User: The target is a DUF2853 family protein, or possibly one domain of it, and the binder is a 73-residue minibinder.

Target: MGKRDDLIAQYAEDLKNKCGMEPDMDLLTKVTIGCGPAIYNADASTVASSQASELETVKEKFLMKKLGLADGPELMEAINKVIETYGKSERNKYRAVVYYMLTKHFGKEAVYG

Starting binder: SLRKKMIAYIMQYLDSKEDAEKIYALEAMIDFVKEYIFIMKKLGKLSKEDEKMLMEMYKIAQKELKKLKKKQQ

Predicted starting complex, target first:
């Protein structure tokens, strides 16, 4: 429980300081909880943006399946924009931060209630 | 790899809409972590870093499982 609050605080700092977004802490918390306990594994907590298969998984498993979006070119375009916003050279692109930004991009906050 | 397995658990949990599906996913995670730690320790192939990360995941998964099972009572 304390570990989750620490991670969410780190994610909020990344949104503010690296992504230029004032974090909605309620949404960020819900996005983080929705990933389940495996998000606390440091290796899985990041998205390897240089690996096309990982970006394809974000499109298929998050955007299409979780957020309910239809496949189309705008999905990968949004993923690429999020990766650029975070910074292409940023080594620790946190999964919850990427998902938060995509949720905001497509206006799908209602998925998290 | 361990990373790929952990990502697969994240995706399974994202897809779990009902508490019963979440319980199933949590039980699978717990069983995997116990088996993986046991086997990899016996083989001398478990790093201290991996063990720490897996134990943290295991503890959190157990707490969430207990919470969801109590809610079902």
């Amino acid at each position: 429980m304390g570990k989750r609050d620490d991670l969410i605080a780190q994610y909020a700092e990344d949104l503010k300081n690296k992504c230029g977004m004032e974090p909605d802490m309620d949404l960020l918390t819900k996005v983080t909880i929705g990933c389940g306990p495996a998000i606390y594994n440091a290796d899985a907590s990041t998205v390897a943006s240089s690996q096309a298969s990982e970006l394809e998984t974000v499109k298929e498993k998050f955007l299409m399946k979780k957020l309910g979006l239809a496949d189309g070119p705008e999905l990968m375009e949004a993923i690429n924009k999020v990766i650029e916003t975070y910074g292409k050279s940023e080594r620790n692109k946190y999964r919850a931060v990427v998902y938060y930004m995509l949720t905001k991009h497509f206006g799908k906050e209602a998925v998290y209630g | 790899s361990l990373r790929k397995k952990m990502i697969a658990y994240i995706m399974q949990y994202l897809d779990s809409k009902e508490d019963a599906e979440k319980i199933y996913a949590l039980e699978a995670m717990i069983d995997f972590v116990k088996e993986y730690i046991f086997i990899m320790k016996k083989l001398g192939k478990l790093s201290k870093e991996d063990e720490k990360m897996l134990m943290e995941m295991y503890k959190i998964a157990q707490k969430e499982l207990k919470k969801l099972k109590k809610k079902q009572q």

How does the binder sit?

Advisor: Its helix 1 lies along the target, placing I10 among target C35, A38, I39, A44 and R95, with salt bridges from R3 and D15 on either side. Helices 2 and 3 gather around target P37. All structures and outcomes here are computed, not measured. Each variant is compared with the parent, the best design so far.

User: Does I10A, at that central position, undermine what the parent does well?

Advisor: Yes, predicted binding falls sharply, and no reliable pose emerges. Alanine probably leaves empty the space that isoleucine fills.

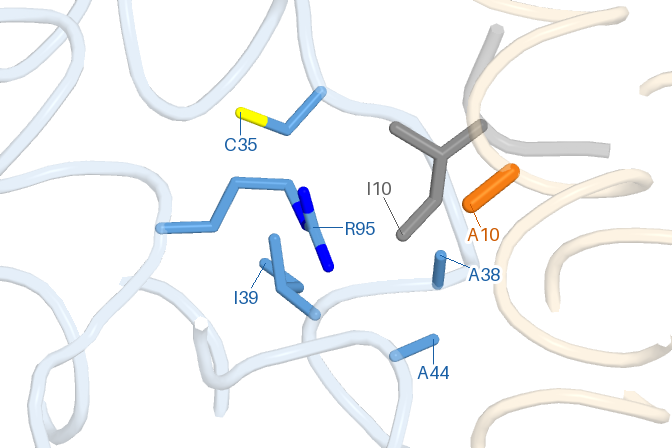
Binder edit I10A beside target C35, A38, I39, A44 and R95, with the old side chain gray, the new one orange and target residues blue. In every panel, a dashed line is a polar contact in that particular model; the discussion ignores those that don't recur across predictions.

User: Binder Y13 touches target C35 and G36, L26 touches target P37, and E56 touches target K3. Y13E/L26M/E56Q would impair recognition. True?

Advisor: True, predicted recognition is far poorer, with no dependable placement. Glutamate may suit that uncharged patch badly, but the edits cannot be separated.

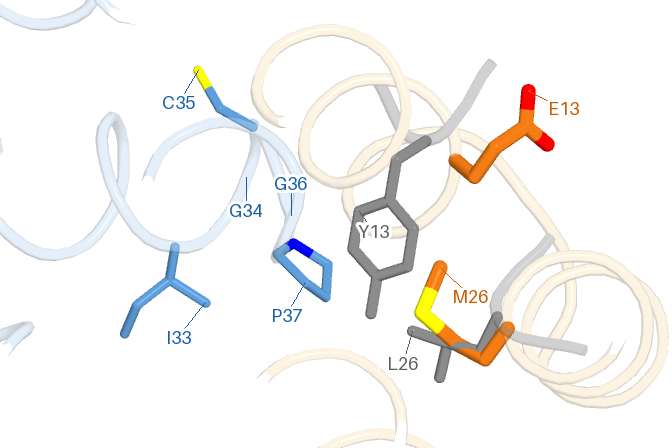
Y13E/L26M overlaid on the parent's pose, near target C35, G36 and P37.

User: Binder L14 meets target C35, F62 and Y99, and its backbone hydrogen-bonds to K66; binder A61 meets target P37. Is L14N/A61V predicted to bind more strongly?

Advisor: No, it is predicted to bind more weakly. The pose changes, and neither new residue keeps a steady contact. Polar asparagine plausibly fits the hydrophobic site poorly, though valine may contribute.

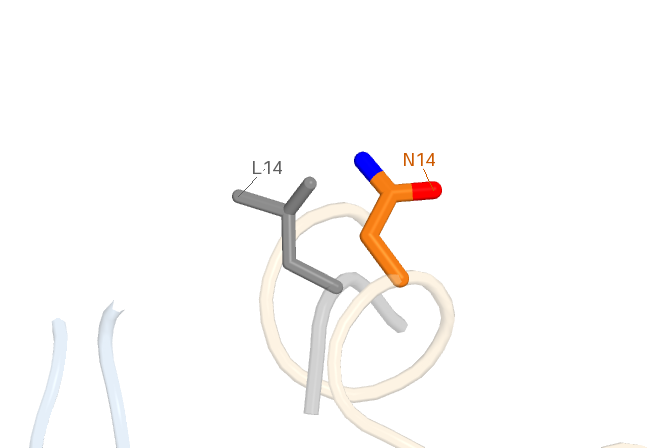
L14N, with the parent overlaid on the variant's pose and no target residue near enough to draw.

User: Does Y13V alone, replacing the ring against target C35 and G36, undermine the parent?

Advisor: Yes, heavily, in the prediction, and the pose becomes uncertain. A short, branched side chain probably cannot cover the backbone exposed at glycine as a broad ring can.

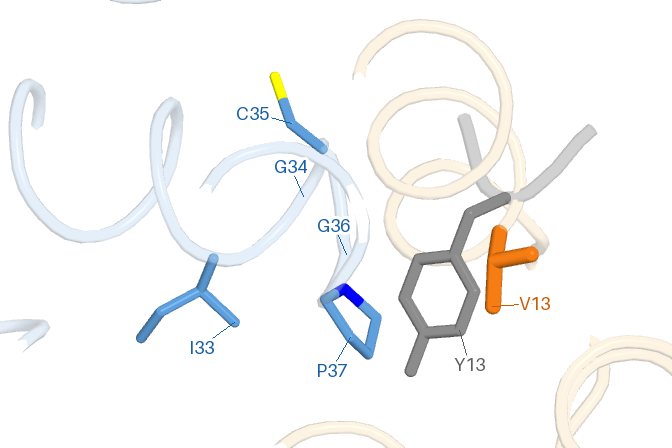
Y13V overlaid on the parent's pose, near target G34, C35 and G36.

User: Y13H/M29W changes that same ring and a methionine touching target P37. Would it impair recognition?

Advisor: It would, severely, by the prediction, which finds no trustworthy pose. Histidine may be too small and polar, or tryptophan too bulky.

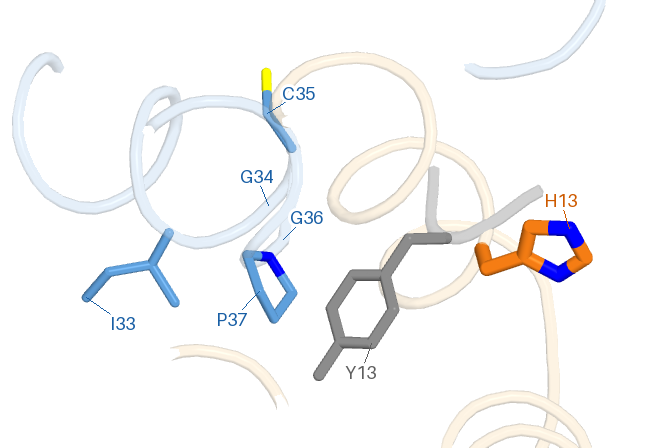
Y13H overlaid on the parent's pose, near target G34, C35 and G36.

User: Binder D15 forms a salt bridge with target K65, and I60 touches target P37 and Y40. Should D15H/I60V bind more strongly?

Advisor: No, predicted binding is much weaker, without a settled pose. Losing the negative charge opposite lysine is a plausible cause, though not an isolated one.

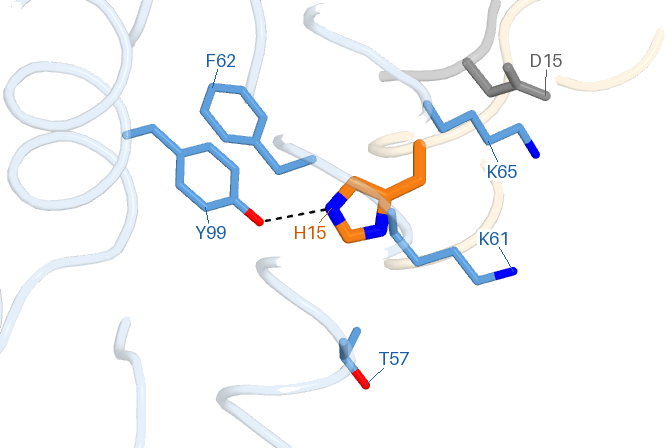
D15H near target K61, F62 and K65.

User: Binder M53 rests against target N41 and A42. Does M53Q undermine that?

Advisor: No, it builds on it, improving predicted binding. Glutamine keeps both contacts and adds a hydrogen bond to N41, while binder M29 gains contact with target A38. An amide seems to suit this polar edge. M53Q carries forward.

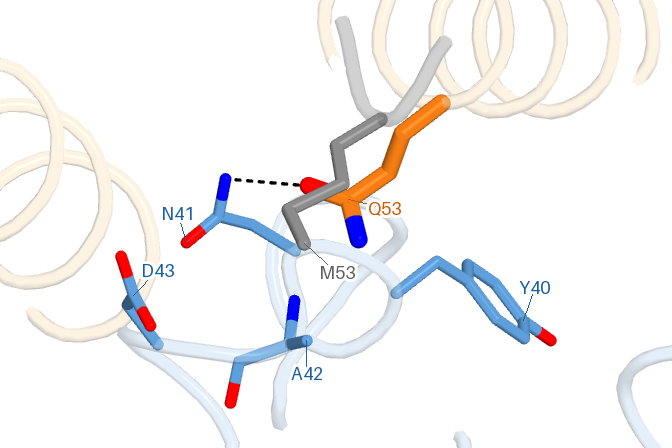
M53Q beside target N41 and A42.

User: Binder F38 makes no lasting target contact. F38K would impair recognition. True?

Advisor: Not true; predicted recognition stays about level. Lysine makes no lasting contact either, which likely explains the indifference. The parent is unchanged.

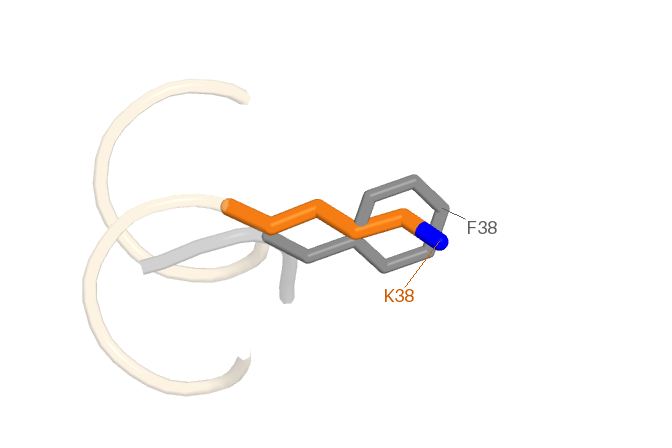
F38K, with no target residue near enough to draw.

User: Binder R3 pairs with target E54 and hydrogen-bonds to the D43 backbone, though it lies near positive R95. L14 touches target C35, F62, K66 and Y99, and A61 touches P37. Is R3K/L14I/A61L expected to bind more strongly?

Advisor: No, it is expected to bind far more weakly, and cannot be placed reliably. Lysine keeps the charge but offers fewer hydrogen-bond donors, and leucine may crowd P37. Neither explanation is tested alone.

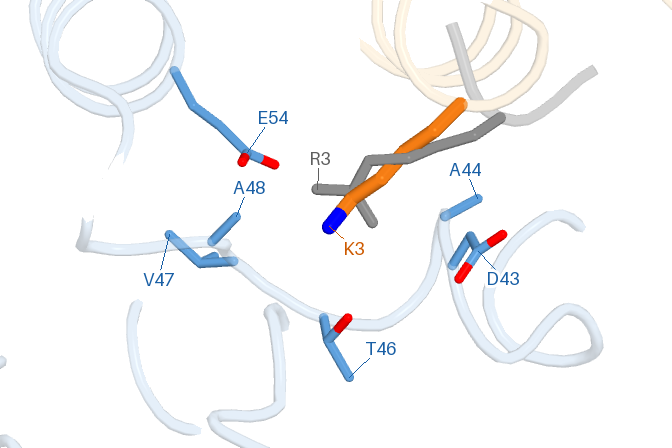
R3K near target D43, T46 and E54.

User: Binder M6 touches target A38 and N41, M29 touches P37 and A38, and I10 fills its central site. Does M6L/I10F/M29I undermine the parent?

Advisor: Yes, predicted binding drops steeply, leaving no convincing pose. Together with I10A, this suggests a site particular about size, although either methionine edit could be responsible.

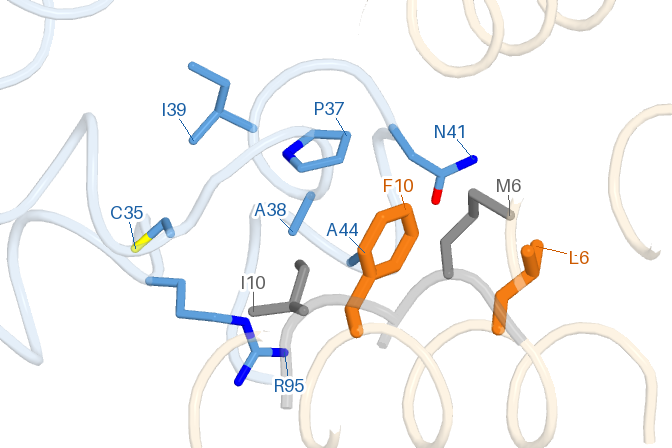
M6L/I10F near target C35, A38, I39, N41 and R95.

User: Binder L14 sits against target C35, F62, K66 and Y99, F38 has no steady partner, and I60 now touches only target Y40. L14I/F38K/I60D would impair recognition. True?

Advisor: Not true; predicted recognition improves. I14 loses F62, keeps the other contacts and makes a backbone hydrogen bond to K66. D60 touches and hydrogen-bonds to Y40, while K38 stays clear of the target. Since F38K alone is neutral, the gain probably comes from one or both of the others. All three carry forward.

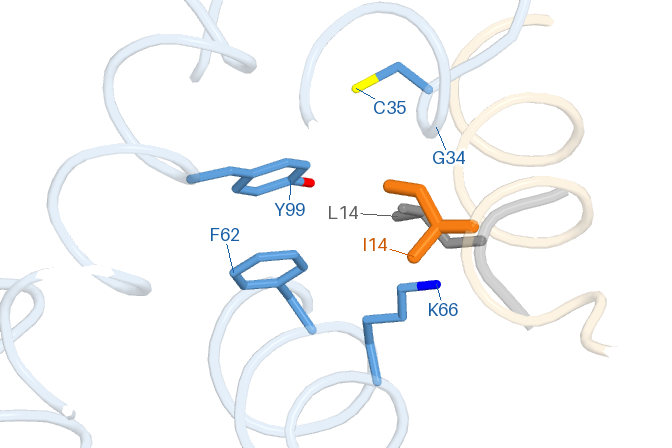
L14I near target C35, F62, K66 and Y99.

User: Neither binder V33 nor K67 contacts the target steadily. Is V33A/K67E predicted to bind more strongly?

Advisor: No, far more weakly, with the predicted pose in doubt. The contacts do not explain this; the binder's own fold may be affected.

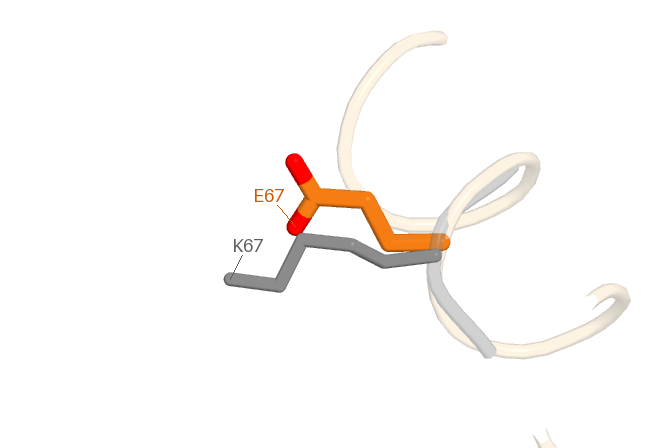
K67E overlaid on the parent's pose, with no target residue near enough to draw.

User: Binder M57 covers target P37 and A38, and A61 also meets P37. Does M57Q/A61H undermine that arrangement?

Advisor: Yes, predicted binding is much poorer, and no firm pose appears. Both edits put polar groups against a nonpolar surface, probably a poor match.

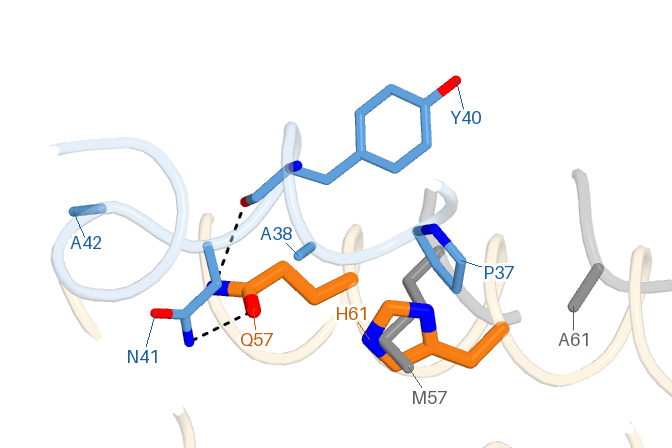
M57Q/A61H near target P37, A38 and Y40.

User: Binder L26 and A61 both touch target P37. Would L26M/A61V impair recognition?

Advisor: Yes, the predicted loss is large. Both still touch P37, but the pose shifts. Binder M6 loses target A38, and the hydrogen bonds from binder I14 to target K66 and from Q53 to the target A42 backbone disappear. Altered packing at P37 may displace the whole binder.

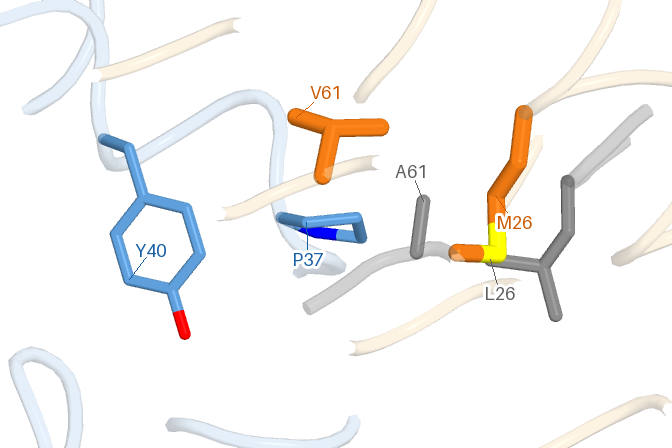
L26M/A61V near target P37 and Y40.

User: Binder E56 now forms a salt bridge with target K3, and M57 lies on P37 and A38. Should E56Q/M57Y bind more strongly?

Advisor: No, predicted binding is far weaker, with no credible placement. The lost charge, the bulky tyrosine or both could account for it.

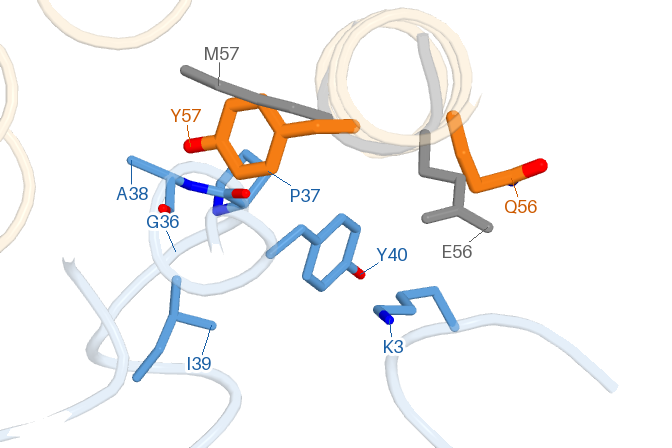
E56Q/M57Y overlaid on the parent's pose, near target K3, P37 and A38.

User: Binder M11 touches target K61, and Y13 touches C35 and G36. Does M11L/Y13F undermine the parent?

Advisor: No, it builds on it, with better predicted binding. L11 keeps K61, while F13 keeps both contacts and adds target G34. Unlike glutamate, valine or histidine, phenylalanine preserves the six-membered ring, which may be what this patch needs. Neither edit earns sole credit, and both carry forward.

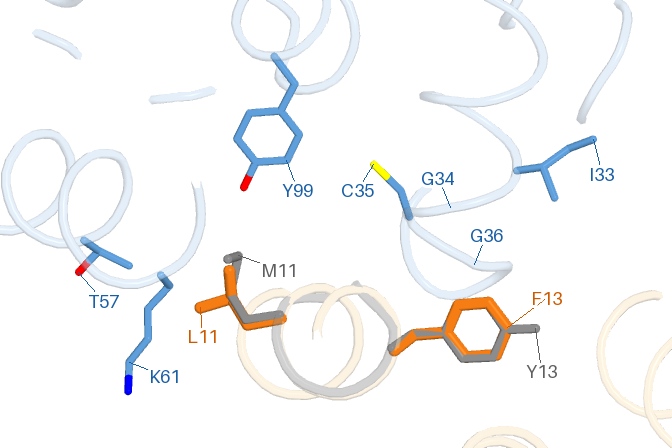
M11L/Y13F near target G34, C35, G36 and K61.

User: Which design is best overall?

Advisor: The one carrying M11L/Y13F/L14I/F38K/M53Q/I60D. It is predicted to bind far better than the start, with a confidently modelled interface.

Final binder: SLRKKMIAYILQFIDSKEDAEKIYALEAMIDFVKEYIKIMKKLGKLSKEDEKQLMEMYKDAQKELKKLKKKQQ

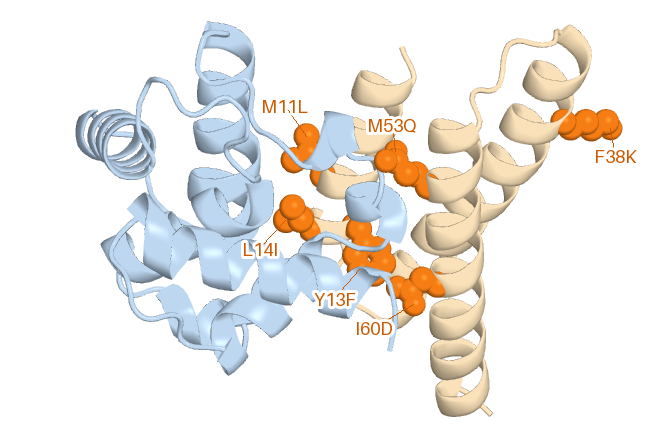
The final complex, with the target pale blue, the binder pale orange and side chains differing from the start as orange spheres.

User: What does this target want from a binder?

Advisor: The predictions favor a hydrophobic center on helix 1: isoleucine at 10, phenylalanine or tyrosine at 13 over target C35 and G36, and isoleucine or leucine at 14 by target Y99. Binder L26, M29 and M57 supply nonpolar packing around target P37.

At the edges they favor polar partners: Q53 by target N41 and A42 and, less certainly, D60 at target Y40. The best design also keeps R3, D15 and E56 opposite target E54, K65 and K3, respectively.

They disfavor shrinking I10 or giving up the six-membered ring at 13. Evidence from combined edits also cautions against enlarging I10 or A61, making 14 or 57 polar, removing those edge charges, or assuming that residues without target contacts are free to change.